User: The target is a Cupin type-2 domain-containing protein from Caulobacteraceae.

Target sequence: MTRHVVPANELDWDAAFRGRHPFNPASEMSMIRLGEMTGLKRLGVNLIRIPPGKESFIPHAHTVEEEMVFVIEGAGAVVLDGVSHPIGPGDYVGFPTDGVVHNLVNTGESDLLYLTVGERARAEVADMPTIGKTTIFRNNRMTLFGPDGIEELSAEEWFARMQIGPPPER

Starting minibinder: MSTKEKIAKALKEFMKAYIEIAIEEGEDAEEKVEELERAFRKFVVYKIFSEEETKEIAREALEEVLEERR

Expert: Every structure and effect described here comes from computational prediction, not from measurement.

User: The first mutant of the binder is K42->Y, in helix 2, where K42 hydrogen-bonds to the backbone of target D98. Is it likely to harm binding?

Expert: Yes, likely harmful. No reliable bound arrangement emerges, but a rigid tyrosine may be unable to reproduce the flexible lysine's hydrogen bond. The starting design remains the template, the best design so far, on which each mutant is built.

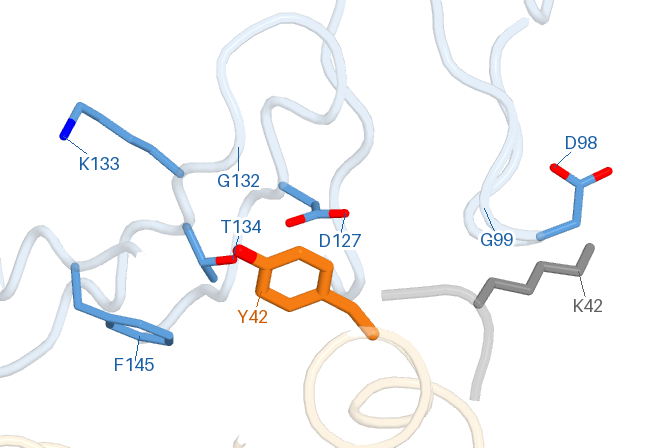
K42->Y is overlaid on the earlier pose near target D98 and D127, with the old side chain gray, the new one orange and target residues blue. These views use one predicted model apiece and draw its polar contacts as dashes; a bond that most other predictions lack is treated as absent in the text.

User: In helix 1, binder F14 rests against target V64, A123, E124, V125 and I136. Is the F14->I mutant predicted to bind more tightly than the template?

Expert: No, less tightly, and its placement is uncertain. The shorter, branched isoleucine probably cannot cover this largely nonpolar patch as the flat ring does.

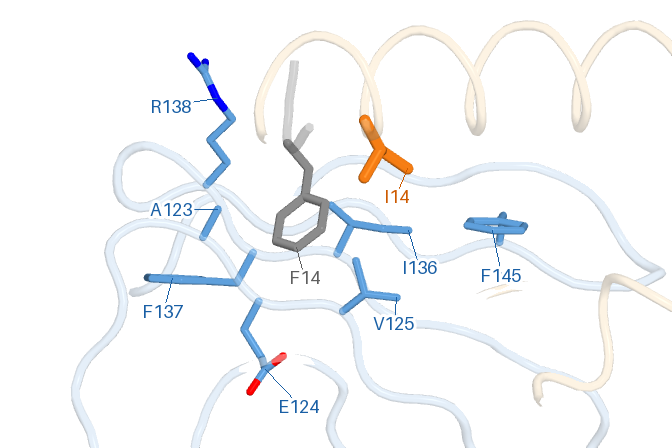
F14->I is shown near target A123, V125 and I136.

User: F14->R + L36->S + F43->R also alters helix 2, where L36 has no lasting target contact and F43 meets target A61, T63, V125, A126 and D127. Is predicted binding diminished?

Expert: Yes, diminished, with no dependable pose. Putting charges where two rings cover mostly nonpolar surface could be costly, though the three effects cannot be separated.

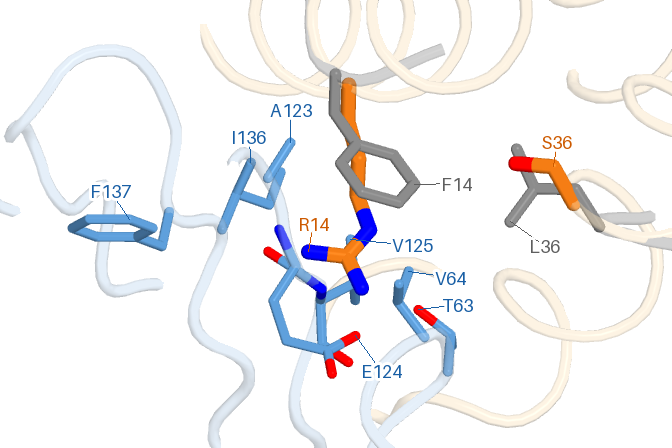
F14->R + L36->S is overlaid on the earlier pose near target V64, V125 and I136.

User: In helix 1, E13 touches target R138 and makes a backbone hydrogen bond to it, while I21 touches target R122. By your estimate, does E13->W + I21->W strengthen, weaken or preserve binding?

Expert: Preserves it, by this estimate, so the template stays. W13 keeps both interactions with target R138, and W21 reaches target V64 as well as R122. These positions seem to accept bulk without a net benefit.

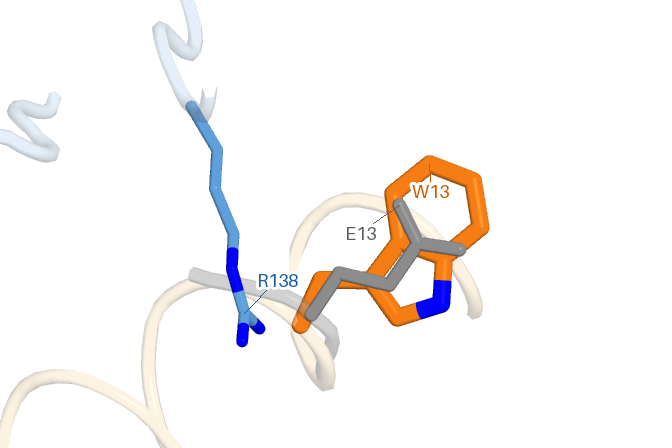
E13->W is shown beside target R138.

User: F14->Y + I21->V + I48->L changes two of those helix 1 contacts and loop residue I48, which lies against target F145. Is it likely to harm binding?

Expert: Yes, likely harmful, and the binder cannot be placed reliably. Each substitution looks conservative, but tyrosine's hydroxyl may suit the nonpolar patch poorly. The other two could also contribute.

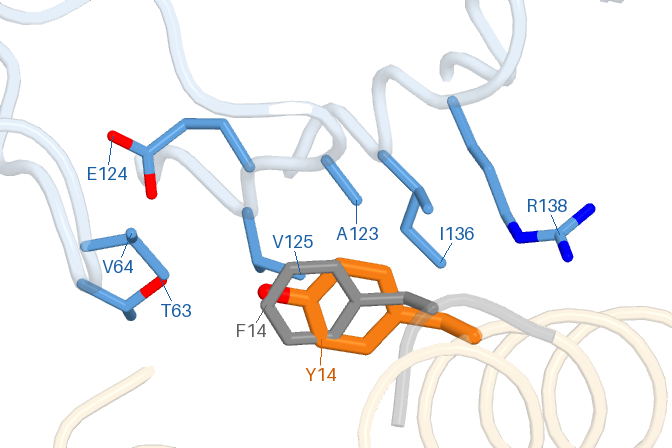
F14->Y is shown near target T63, V64 and V125.

User: L36->D + F43->I replaces the noncontacting leucine and the helix 2 ring beside target T63 and V125. Should this mutant bind more tightly than the template?

Expert: No, it is predicted to bind less tightly. Without a trustworthy pose, the cause is open: isoleucine may cover too little surface, or aspartate may destabilize the helix.

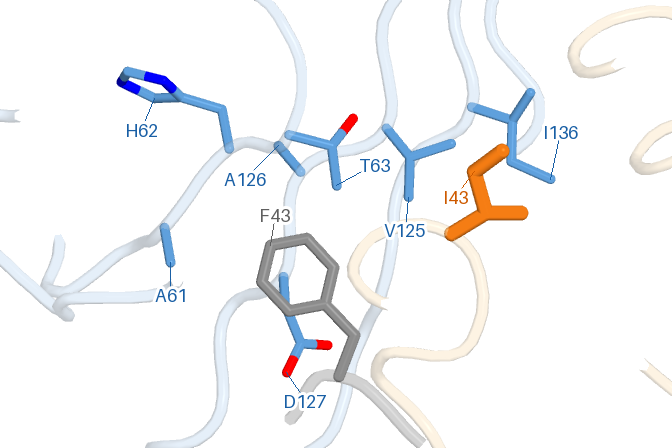
F43->I is overlaid on the earlier pose near target A61, T63 and V125.

User: Early in helix 1, T3 touches target G149 and I150, and I7 touches target F145 and I150. Binder loop residue Y46 has no consistent partner. Is modelled binding diminished in T3->A + I7->L + Y46->R?

Expert: Yes, diminished. No clear arrangement is available to explain it. Leucine's different branching or the added charge might be responsible, but no substitution is isolated.

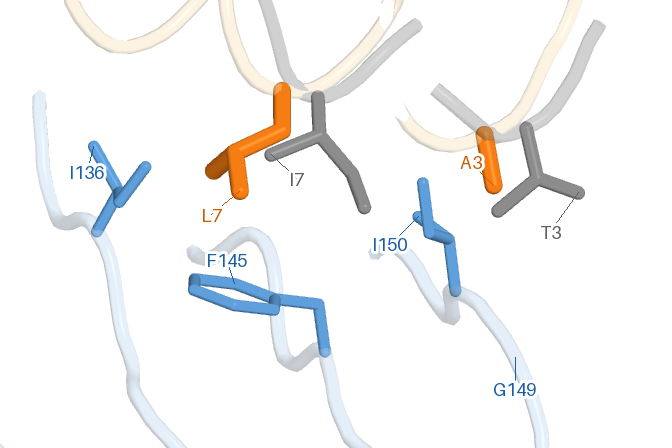
I7->L + T3->A is shown near target F145, G149 and I150.

User: Would you expect F14->L alone, facing the patch around target V125 and I136, to strengthen, weaken or preserve binding?

Expert: Weaken it, by this estimate, and the pose is unresolved. As with isoleucine, being hydrophobic seems insufficient, which suggests that the ring's size and shape matter.

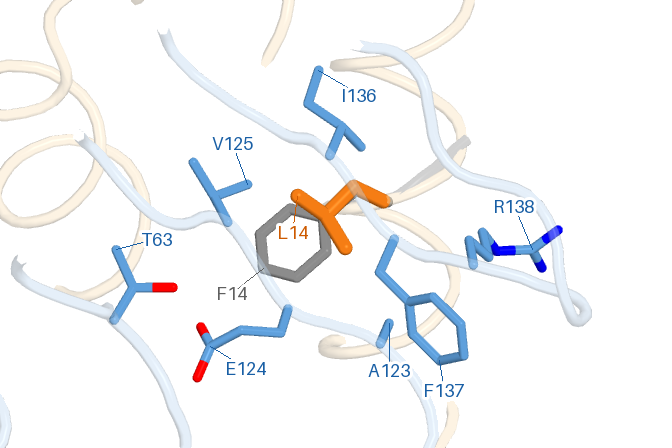
F14->L is overlaid on the earlier pose near target A123, V125 and I136.

User: V45, in the binder loop after helix 2, makes no regular target contact. Is V45->T likely to be harmful to binding?

Expert: No, likely beneficial, and this mutant becomes the template. T45 touches target F145, and binder I48 gains target P147, while binder A10 loses target T143. Threonine keeps valine's shape but adds a hydroxyl, which may help the loop settle against the target.

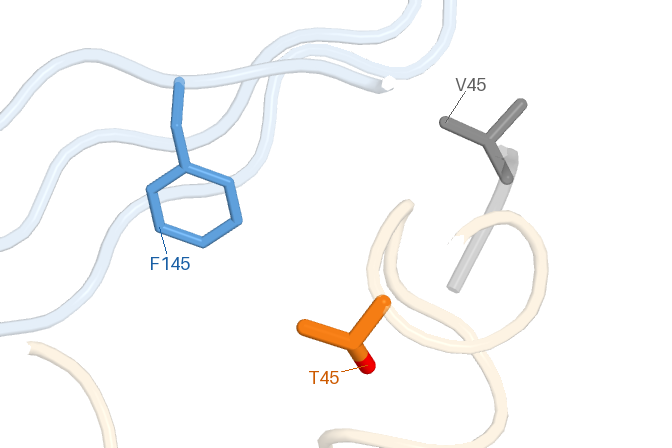
V45->T is shown beside target F145, with the old binder overlaid on the new pose.

User: In this template's helix 1, T3 touches target G149, and A17 only grazes target A123 and R138. Is T3->A + A17->V expected to bind more tightly?

Expert: Yes, far more tightly in the prediction, and both substitutions carry forward. V17 nestles against target R122 and A123, while A3 just brushes target I150. Binder A10 gains target I136 and T143, and binder E13 gains target R138, though binder I48 leaves target P147. Valine plausibly fills space that alanine leaves empty, but its share of the gain is unknown.

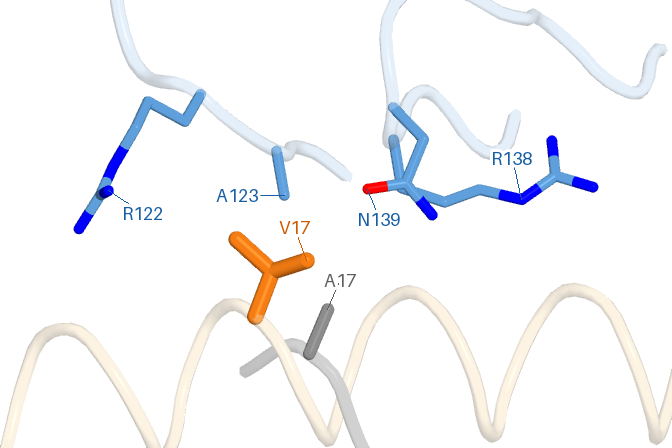
A17->V is shown near target R122, A123 and R138.

User: F14->H + T45->V alters the ring on the target's V64 and V125 patch and reverts the loop residue touching target F145. Is predicted binding diminished?

Expert: Yes, greatly diminished. H14 hydrogen-bonds to the backbone of target E124 but loses target V64, and V45 has no persistent contact. A smaller, polar ring probably fits less well, and undoing the helpful threonine likely adds to the loss.

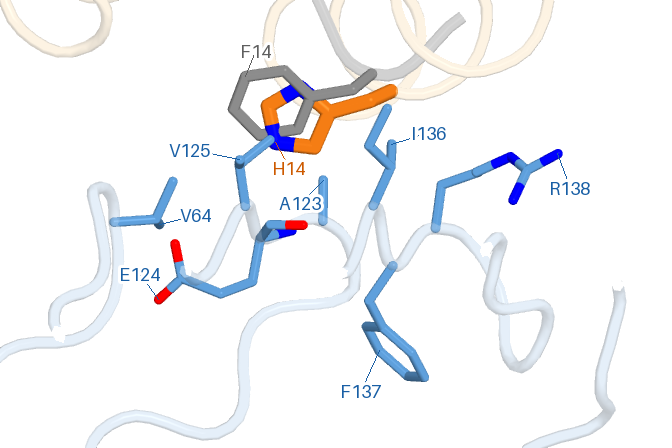
F14->H is shown near target V64, E124 and V125.

User: Binder A10, in helix 1, touches target I136 and T143, while binder F14 covers its patch and K42 bonds to target D98. What is your estimate for A10->Y + F14->W + K42->H: stronger, weaker or preserved binding?

Expert: Much weaker, by this estimate, with no credible placement. Two enlarged side chains may crowd helix 1 off the target, and histidine may not reach target D98.

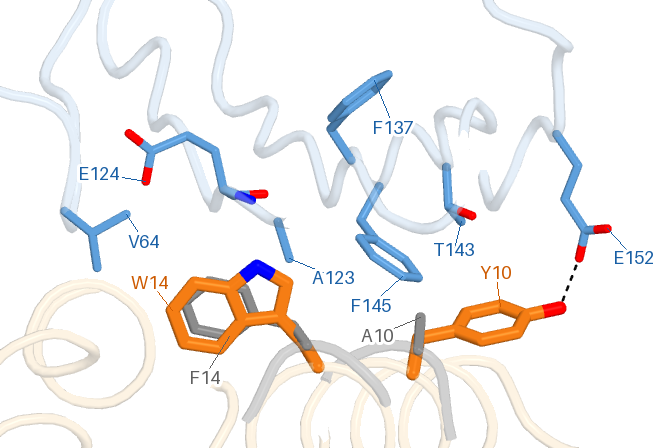
F14->W + A10->Y is shown near target V64, A123 and T143.

User: In helix 1, Y18 touches target V64 and I21 touches target R122, while binder loop residue G26 has no stable contact. Is Y18->Q + I21->V + G26->N likely to harm binding?

Expert: No, likely beneficial, and all three enter the template. Q18 keeps target V64 and adds a hydrogen bond to the backbone of target A123. V21 still meets target R122, and N26 remains unengaged. Binder F43 trades target A61, V125 and A126 for G99, while binder A3 and A39 gain target I150 and T63, respectively. The new hydrogen bond is a plausible contributor, as is this wider repacking.

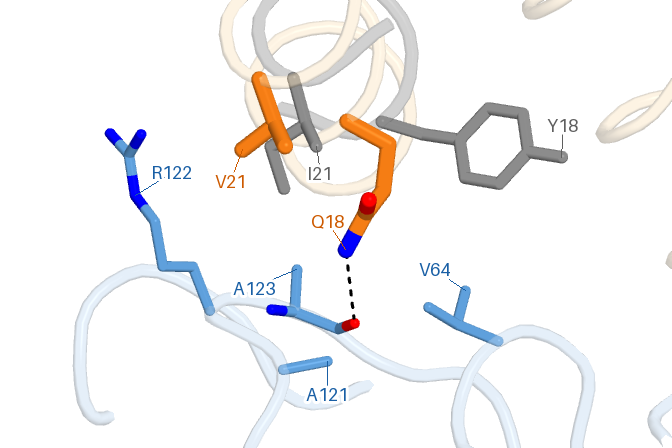
Y18->Q + I21->V is shown near target V64, R122 and A123.

User: Binder T45 now makes backbone and side-chain hydrogen bonds to target D127 and touches target P129. L11, in helix 1, skims target I136. Is L11->M + T45->L predicted to bind more tightly than the template?

Expert: No, less tightly. M11 still only skims target I136, and L45 lies against target F145 without the hydrogen bonds. Binder Y46 loses target F145, and binder F43 returns toward its earlier contacts. Nonpolar contact at position 45 seems a poor exchange for threonine's polar bonds, although methionine may play a part.

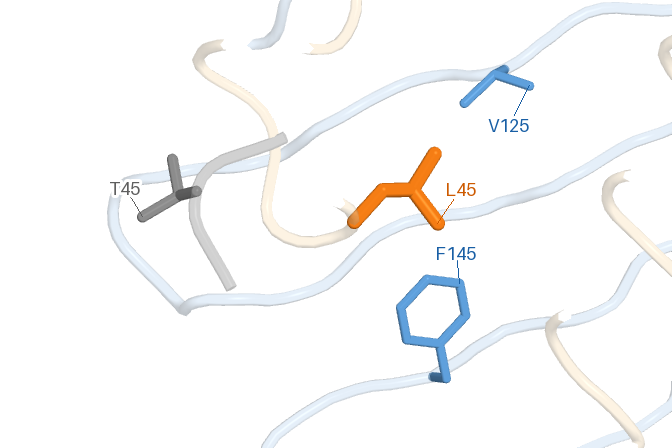
T45->L is shown near target V125 and F145, with the old binder overlaid on the new pose.

User: Binder E13 forms a salt bridge with target R138. E13->L + F14->Y + T45->I replaces it, the ring beside target I136 and the threonine bonded to target D127. Is modelled binding diminished?

Expert: Yes, sharply diminished. L13 touches target R138 but cannot pair with its charge. Y14 hydrogen-bonds to target T63 yet loses target V64 and I136, and I45 swaps its bonds for contact with target F145. The new hydrogen bond apparently cannot offset these combined losses.

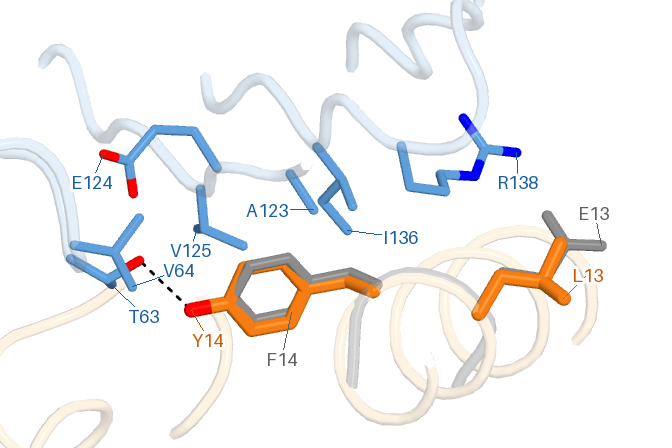
F14->Y + E13->L is shown near target T63, V125 and R138.

User: Binder F43, in helix 2, now sits against target H62, T63, D98 and G99. Would you estimate that F43->P strengthens, weakens or preserves binding?

Expert: Weakens it, by this estimate. P43 makes no sustained contact, binder F14 loses target I136, and binder Q18 loses its bond to target A123. Proline removes the aromatic ring and may distort the helix end, which could explain the more distant losses.

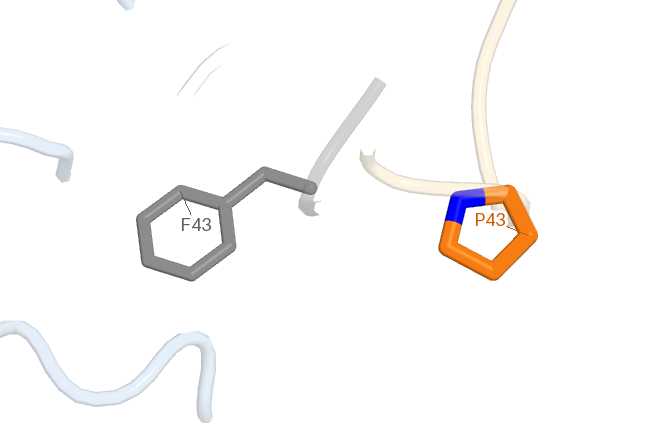
F43->P is shown with the old binder overlaid on the new pose and no target residue close enough to draw.

User: Binder I7 touches target F145 and I150, A10 touches target I136 and T143, and loop residue Y46 touches target F145, G146 and P147. Is I7->W + A10->R + Y46->H likely to harm binding?

Expert: Yes, likely very harmful. W7 meets target T134 and F145, and R10 touches target F145 and forms a salt bridge with target E152. However, H46 disengages, binder F14 loses target V64, and binder T45 loses its backbone bond to target D127. Added bulk on helix 1 may shift the whole interface.

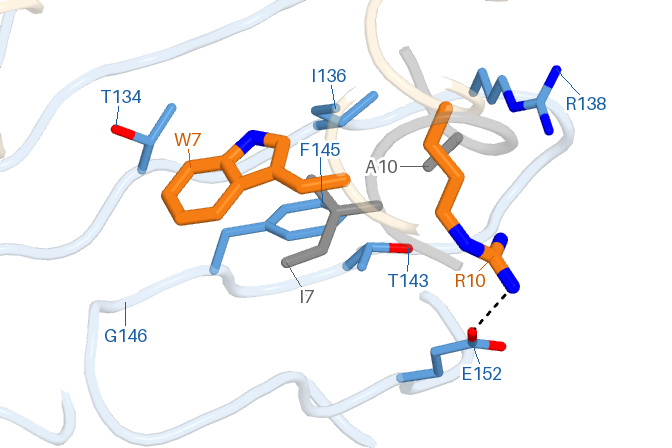
I7->W + A10->R is shown near target T134, F145 and E152.

User: Which design ranks best overall?

Expert: The template carrying T3->A + A17->V + Y18->Q + I21->V + G26->N + V45->T. It is predicted to bind far better than the start, with a confidently modelled interface.

Final sequence: MSAKEKIAKALKEFMKVQIEVAIEENEDAEEKVEELERAFRKFVTYKIFSEEETKEIAREALEEVLEERR

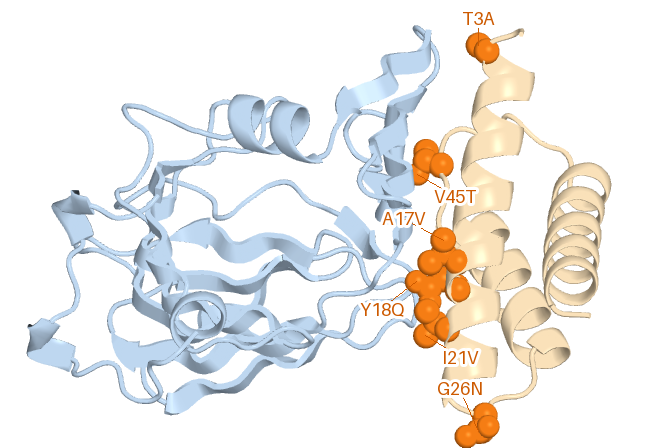
The whole final complex shows the target in pale blue and the binder in pale orange, with side chains that differ from the start as orange spheres.

User: What does this target want from a binder?

Expert: The predictions favor phenylalanine at binder position 14, against target V64, A123, V125 and I136, and another at 43, beside target T63. Along helix 1, they favor modest nonpolar side chains: I7 against target F145 and I150, a small A10, and V17 against target R122 and A123.

Around these, they favor polar partners: binder T45 with target D127, K42 and Q18 with the target backbone at D98 and A123, and binder E13 and E24 with target R138 and R122. Single substitutions support the choices at 14, 42, 43 and 45, while the rest are inferred from contacts or combined changes.

They argue against replacing F14, since every mutant that does so fares worse, and against tyrosine at 42, proline at 43 or a purely nonpolar residue at 45. Bulk appears tolerated at 13 and 21, but is probably best avoided at 7 and 10.